# Side-chain replacements in a minibinder for a Bacteroidota thioredoxin family protein

The target was a thioredoxin family protein from Bacteroidota.

Target sequence: MLKFGSSGKFLITSALFLVFNSGVFAQHKQSAEAVVAGKEISFTNGTWKELTAQAAKSGKLIFVDVNTTWCGPCRLLKSTTFKDENVATYFNQHFISYSVDAEKGEGETLAEQWKVRAYPTLLLVNAEGKIVSRQIGYVNAERLLSWGKESAAQGPVAAR

Starting binder sequence: MKYKVRFKIIKGAYKFPFAIFYNENNFQFMAMPIPDDVENKEDIEKLLKERGGDEFEVLGGEVQ

Computed backbone of the complex, before any changes:
Amino acid sequence: MLKFGSSGKFLITSALFLVFNSGVFAQHKQSAEAVVAGKEISFTNGTWKELTAQAAKSGKLIFVDVNTTWCGPCRLLKSTTFKDENVATYFNQHFISYSVDAEKGEGETLAEQWKVRAYPTLLLVNAEGKIVSRQIGYVNAERLLSWGKESAAQGPVAAR
Amino acid sequence: MKYKVRFKIIKGAYKFPFAIFYNENNFQFMAMPIPDDVENKEDIEKLLKERGGDEFEVLGGEVQ
């Protein structure tokens, strides 16, 4: 049973591997990192299995929007908050984003497993399929962004 | 802290009834499917409590 605004602390012990490379050549390159600027959150296509594999490979959490077609607040979220440039930039850089219709395909099973009982339900889920944080209901861009940053800071690795 | 909400129970618009929840600024922020026998404020309060909605204070609502 989940409550609005609640967050848990999770301590994940990771093996710290110290590799000293005295020959590391640091070049001042103009950043090769594409700024993941966007007009909206970019949702990844695929099965849940494919998304968890991608999360394991990248070390990123999966942002999940659990929704239905009849949910007005869900549509509003997609047309407003998910199209905020600051939200999109942060979420596209730090998470793998996934949209789940709770009434279609594997979405029904996933929503049941996550005990989703209201829409929209926004989740951050790790590669093992465990919920790290949950937000129920519509949130504006400022709240979504702060929730995302706060939840990422509590992630399973010390990297922030 | 409790979030003050109002509800509207919607019947007949979809293959099962659902409730729409509004905050104190009359903004729709959440929807959920409800059993057929959920028809009034007391039923909604009970349902919210069962589903982890202890943070909500139900001010009232209607059946549409």

All structures and binding outcomes here were estimated by computation, and none was measured.

## Q28M

The first candidate put methionine in place of Q28, a binder loop residue that rested against the target's P73. Of the two, the starting design and the Q28M variant, the better predicted binder was the variant, which became the running best. M28 kept the P73 contact and also reached the target's G72. Its flexible, nonpolar side chain probably suited this stretch of helix, where glycine and proline offer no polar side chain to pair with.

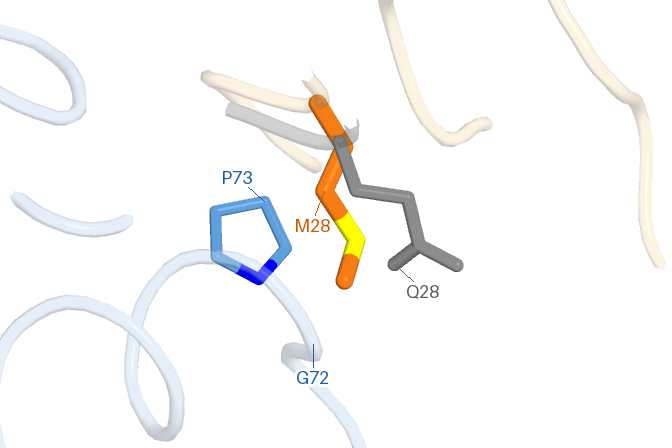
Q28M beside target residues G72 and P73, with the old side chain in gray, the new one in orange and the target's residues in blue. Here and below, any dashes link polar atoms that lie close in one sampled model; some don't hold up in repeat predictions, and the text doesn't count them.

## Y3L+F29A

This candidate changed two binder strand residues: Y3, which had no steady contact with the target, and F29, whose backbone hydrogen-bonded to that of the target's Y138. In the model, the pair appeared to impair binding, and it was dropped. L3 made no lasting contact either, and A29 kept the backbone bond, so the contacts did not explain the decline. Removing two aromatic rings may have loosened the binder's own packing.

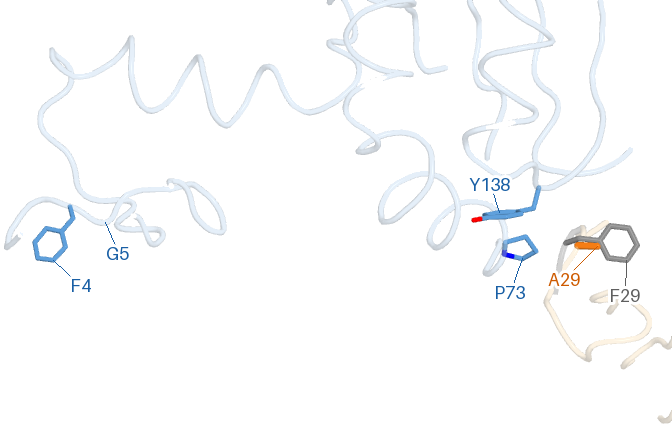
F29A with target residues F4, G5, P73 and Y138.

## F27Q

In the running best, the binder's loop residue F27 had no consistent partner on the target. The computed ranking placed F27Q above the running best, and it was carried forward alongside Q28M. Q27 lay against the target's Y138, while the binder's F29 picked up a contact with the target's G137. Glutamine may have suited a partly exposed position, where it could touch a ring and still face water.

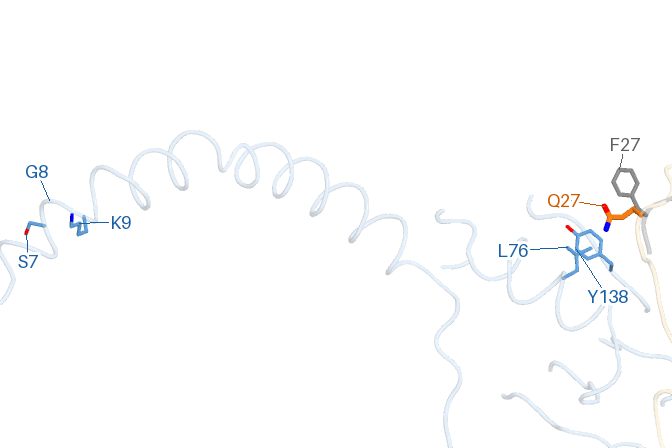
F27Q with target residues including L76 and Y138.

## A31I

The binder's A31, in its third strand, nestled against the target's W70, C71 and P73 and shared a backbone hydrogen bond with Y119. A31I was predicted to be unfavorable for binding and was not kept. Isoleucine held the same contacts, and the binder's Y3 and Y14 gained hydrogen bonds, but M28 lost the target's G72 and L76, and M30 lost A118. The branched side chain probably nudged its neighbors out of position.

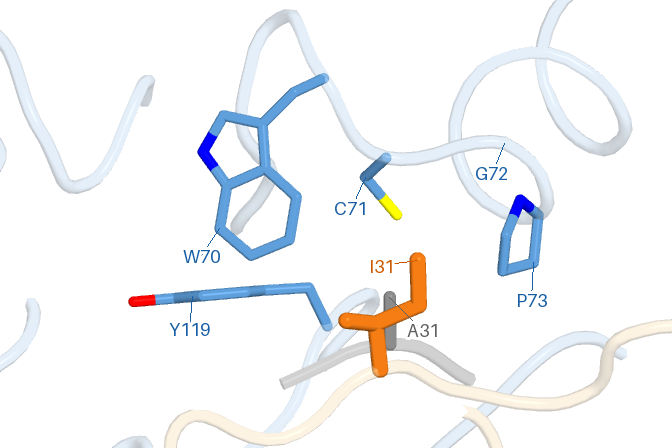
A31I among target residues W70, C71, G72, P73 and Y119.

## Y3R+F29V

The binder's Y3 still lacked a steady contact, while F29 touched the target's G137 and bonded to the Y138 backbone. With Y3R+F29V, the complex was expected to form more readily, and both replacements joined the running best.

R3 hydrogen-bonded to the backbone of the target's Y138, despite lying near the like charge of the target's R143. V29 kept its backbone bond and leaned on Y138. Elsewhere, the binder's P33 met the target's Y119, F56 met I136, and R51 bonded to the R117 backbone. Valine's preference for strands and arginine's long reach may both have helped, but neither replacement was tried alone.

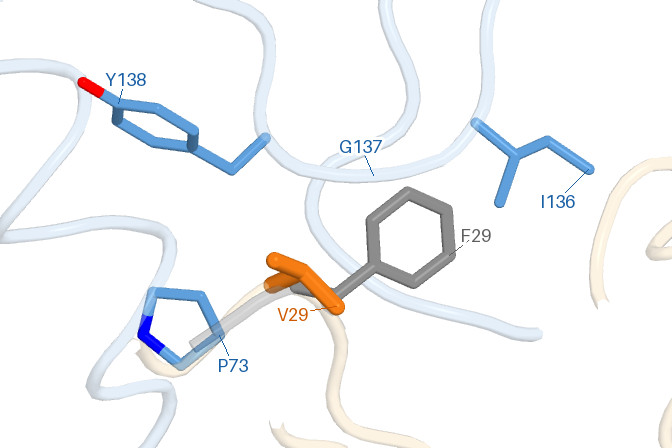
F29V with target residues P73, I136, G137 and Y138.

## F56Y

F56, in the binder's fourth strand, sat against the target's I136. Between the running best and the F56Y variant, neither was clearly the better predicted binder, so phenylalanine stayed. Y56 preserved the packing and added a hydrogen bond to the I136 backbone, and the backbone of the binder's E50 bonded to the target's R117. These new bonds may only have made up for bonds to water that they displaced.

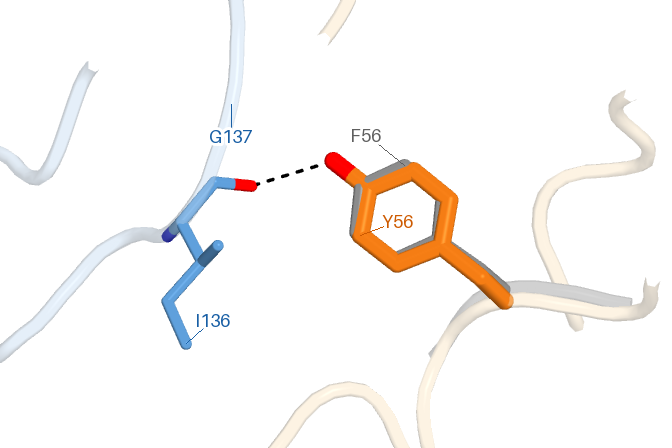
F56Y next to target residues I136 and G137.

## P33M

The binder's P33 lay in the third strand, against the target's aromatic W70 and Y119. When P33M was modeled, it appeared to impair binding severely, and proline was retained. M33 found no stable contact, the binder's A31 left the target's P73, and R51 lost its bond to R117. Proline's compact, rigid ring probably fitted the aromatic surface in a way that a long, mobile chain could not.

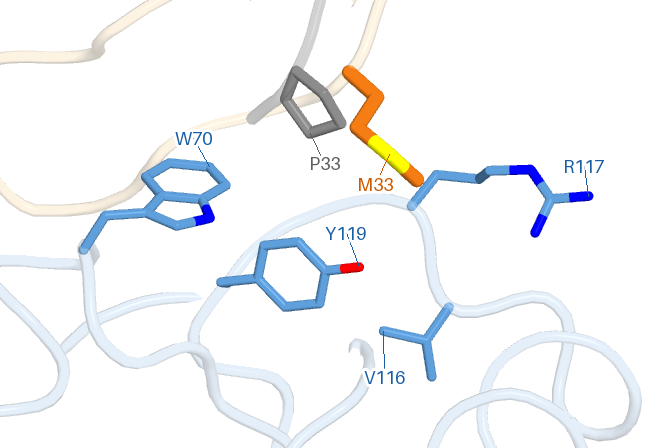
P33M with target residues W70, V116, R117 and Y119.

## R3V+A31Y

This candidate replaced the binder's R3, bonded to the target's Y138 backbone, and A31, which touched the target's W70 and P73. The prediction put the pair below the running best, and it was set aside. V3 made no steady contact. Y31 kept alanine's contacts and added the target's C71, and the binder's Y14 bonded to W70, but M28 lost G72 and P33 lost W70. The missing arginine bond, crowding by tyrosine or both could have been responsible.

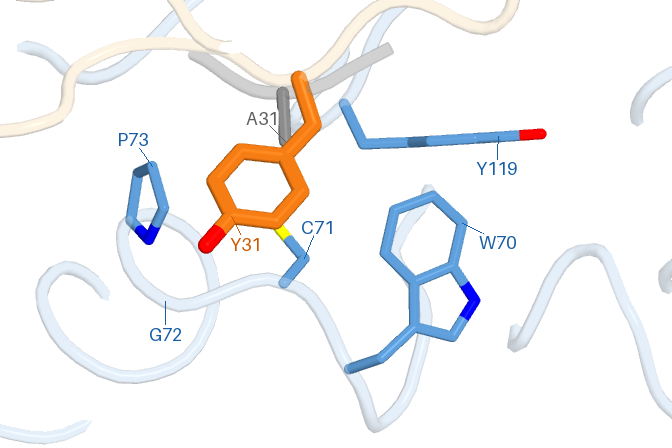
A31Y among target residues W70, C71, G72, P73 and Y119.

## Y14N

From a binder loop, Y14 pressed against the target's W70 and E103 and hydrogen-bonded to the latter. Y14N was computed to be unfavorable for binding, so tyrosine remained. N14 only grazed W70 and no longer engaged E103. Asparagine can form hydrogen bonds too, but it was probably too short to reach the glutamate, and it had no ring to lay against the tryptophan.

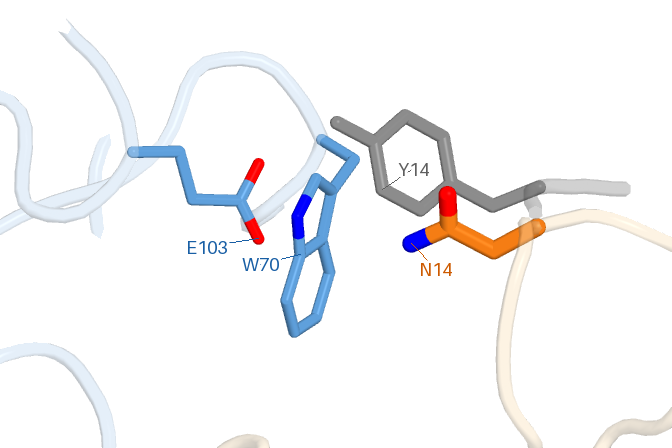
Y14N beside target residues W70 and E103.

## M30N

M30, in the binder's third strand, spanned the target's A118 and I136. With M30N, the complex was predicted to form less readily, and the replacement was discarded. N30 exchanged that packing for a hydrogen bond to the target's Y119 backbone, while the binder's P33 lost Y119 and R51 lost its bond to R117. A short polar group was apparently a poor substitute for covering this nonpolar patch.

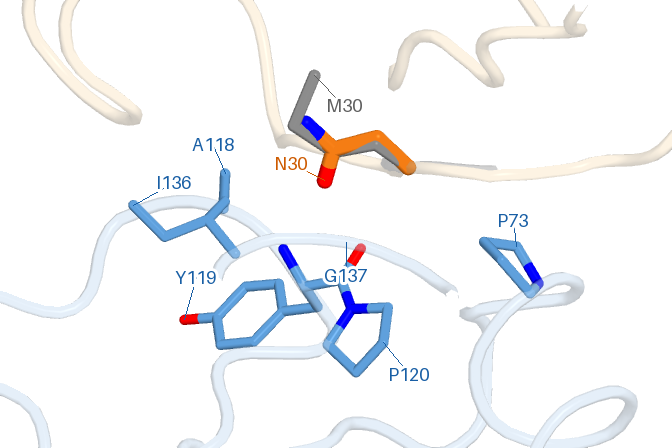
M30N with target residues including A118, Y119 and I136.

## A31W

This candidate put tryptophan at the binder's A31, whose methyl group touched the target's W70 and P73. Of the two designs, the running best was by far the better predicted binder, and it stood. W31 kept those contacts and the backbone bond to Y119, but the binder's F18 and P33 both came off W70, and M28 came off G72. As with isoleucine and tyrosine, extra bulk here seemed to cost the surrounding residues their contacts.

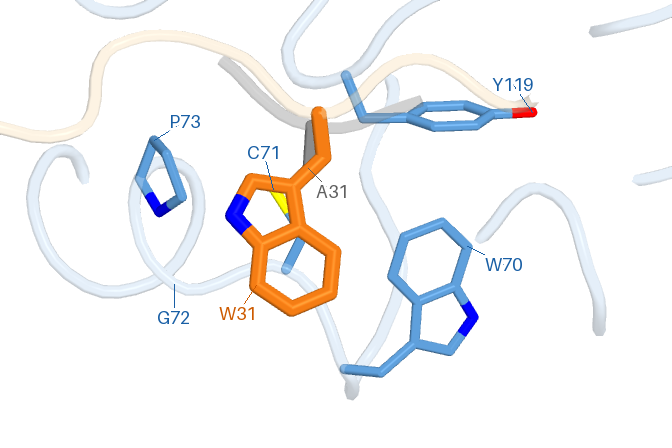
A31W among target residues W70, C71, G72, P73 and Y119.

## M32Y

The next residue along the binder's strand, M32, rested on the target's A118. Modeling suggested that M32Y greatly impaired binding, and it was not carried forward. Y32 touched both A118 and R117 of the target, but the binder's R51 lost its bond to the R117 backbone, and V29 stopped packing against Y138. The rigid ring may have crowded the space near R117 and shifted the strand.

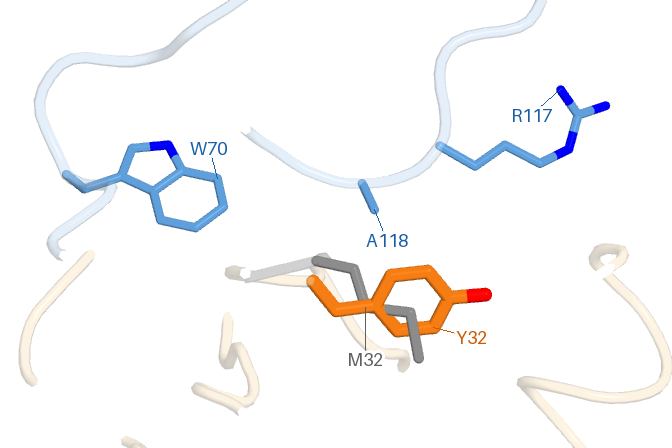
M32Y with target residues W70, R117 and A118.

## F18R

F18, in the binder's second strand, lay against the target's W70. The calculation ranked F18R about level with the running best, which stayed unchanged. R18 also lay against W70. Arginine's flat, positively charged end can stack on an aromatic ring, which may have let it stand in for phenylalanine.

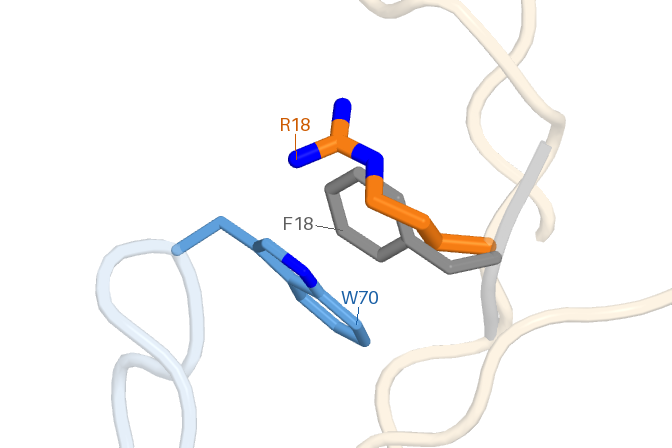
F18R beside the target's W70.

## F16N+R51K

The binder's loop residue F16 touched the target's W70, while its helix residue R51 lay along the target's R117 and bonded to that residue's backbone. F16N+R51K was predicted to be strongly unfavorable for binding and was dropped. N16 had no steady contact. K51 still touched R117, placing like charges close together without the hydrogen bond, and the binder's V29 lost its packing on Y138. Either replacement could have driven the decline.

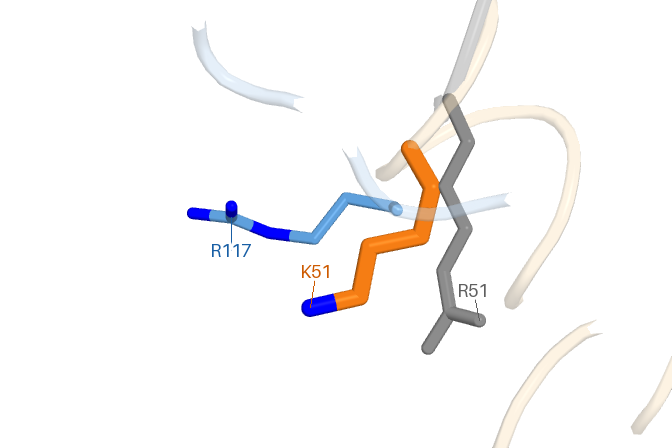
R51K beside the target's R117.

## F18M

Here methionine replaced the binder's F18, a neighbor of the target's W70. With F18M, the complex was expected to form far less readily, so phenylalanine stayed. M18 still touched W70, and the binder's K15 gained a salt bridge to the target's E103. However, the binder's Y14 lost its bond to E103, M28 lost G72, and A31 lost P73. Since arginine had been tolerated, a flat group may have mattered more here than a nonpolar one.

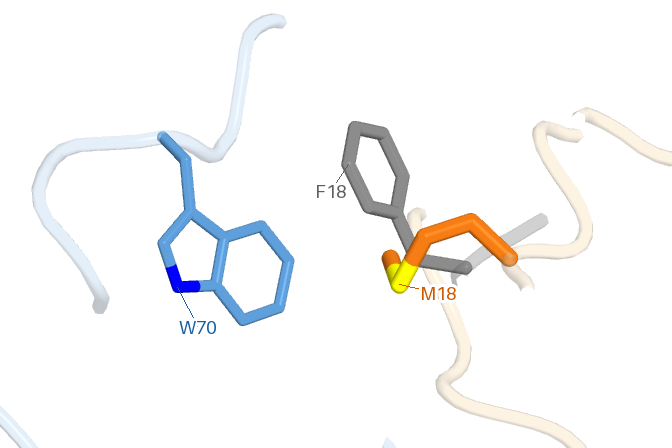
F18M beside the target's W70.

## Q27R+R51P

The binder's Q27 touched the target's L76 and Y138, and R51 held the target's R117 through packing and a hydrogen bond. Between the running best and Q27R+R51P, the prediction favored the running best, which was kept.

R27 preserved glutamine's contacts, but P51 only brushed the target's K115, R134 and I136. The binder's E50 now touched R117, while V29 and M30 lost packing on Y138 and A118, respectively. Proline may have distorted the binder's helix, although its effect was not separated from that of Q27R.

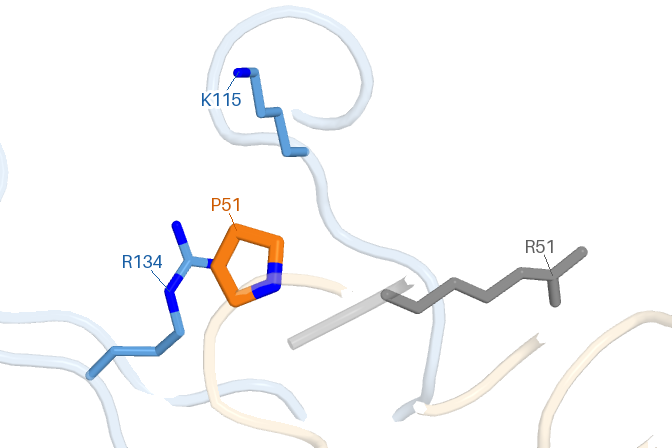
R51P with target residues K115 and R134, and the old binder laid onto the new pose.

## R51M

This candidate changed only the binder's R51, the partner of the target's R117. In the model, R51M appeared to leave binding essentially unaffected, and arginine was retained. M51 gave up the hydrogen bond but contacted the target's R117, A118 and I136, and the binder's E50 formed a salt bridge with R117. These gains probably offset the missing bond and the packing lost between the binder's V29 and A31 and the target's Y138 and P73.

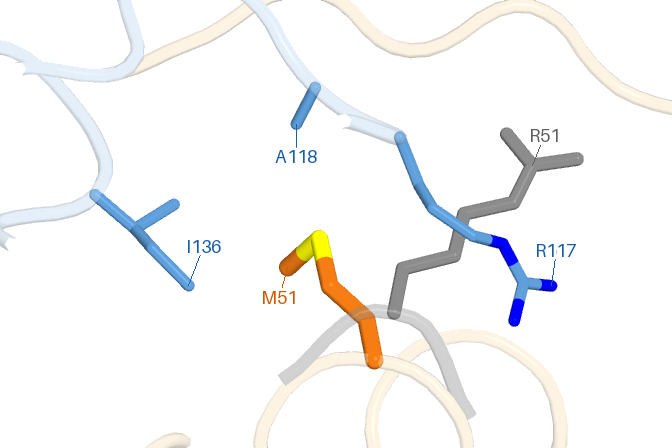
R51M with target residues R117, A118 and I136.

## F56M

Methionine next took the place of the binder's F56, whose ring rested on the target's I136. The computed ranking put F56M below the running best, and it was set aside. M56 had no lasting contact, and the binder's R51 lost its bond to the target's R117. Phenylalanine and tyrosine had fared alike, suggesting that an aromatic ring was what maintained the contact with I136.

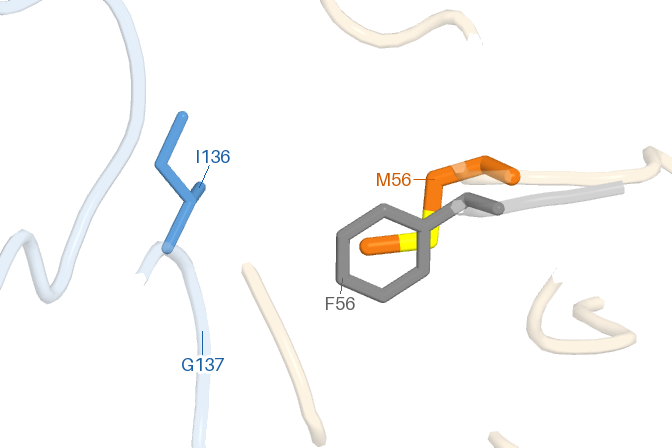
F56M next to target residues I136 and G137.

## M28Y

The binder's M28 covered the target's G72 and P73. M28Y was predicted to be unfavorable for binding, so methionine remained. Y28 touched only P73, as glutamine had, and the binder's V29, M30 and A31 lost packing on the target's Y138, A118 and P73, respectively. The stiff ring probably followed this surface less closely than methionine did.

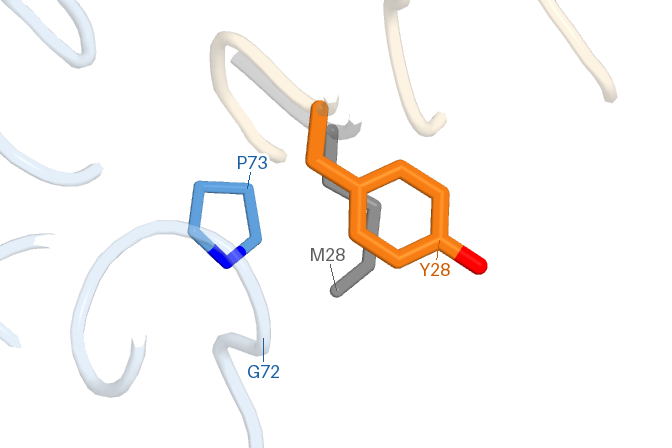
M28Y beside target residues G72 and P73.

## Y3R+F27Q+Q28M+F29V

The best design overall carried these four replacements. It ranked far above the start in predicted binding, and its interface was modeled with confidence.

Final binder sequence: MKRKVRFKIIKGAYKFPFAIFYNENNQMVMAMPIPDDVENKEDIEKLLKERGGDEFEVLGGEVQ

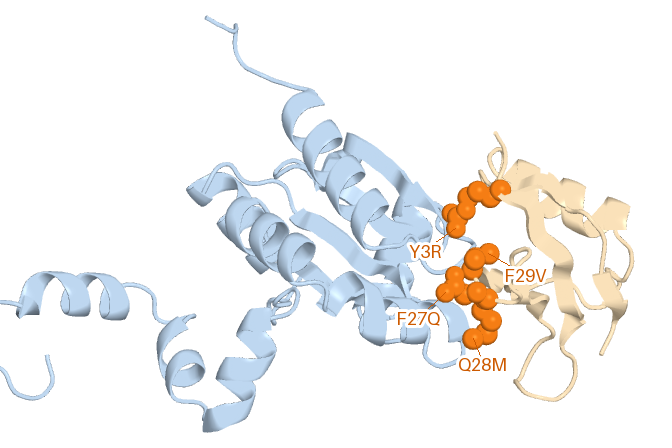
The whole final complex, with the target in pale blue, the binder in pale orange and the side chains that differ from the start as orange spheres.

## What this target wants from a binder

The predictions favored an interface built on the binder's third strand, with backbone hydrogen bonds from positions 29 and 31 to the target's Y138 and Y119. Along that strand they preferred methionines at 30 and 32 over the target's A118, a small alanine at 31, and proline at 33 against the target's W70 and Y119. Valine at 29 was favored together with arginine at 3. In the adjoining binder loop, glutamine did well at 27 and flexible, nonpolar methionine at 28.

Around the target's W70, the models favored tyrosine at binder position 14, which also reached the target's E103, and a flat group, phenylalanine or arginine, at 18. The binder's F16 touched W70 too but was never changed alone. Binder position 56 did best with an aromatic ring against the target's I136, while 51 accepted arginine or methionine beside the target's R117.

The predictions argued against bulk at 31, tyrosine at 28 or 32, asparagine at 14 or 30, and methionine at 18, 33 or 56. Lysine and proline at 51 appeared only in losing pairs, so the case against them was less certain. An added contact or hydrogen bond did not guarantee better predicted binding, especially when neighboring residues lost theirs.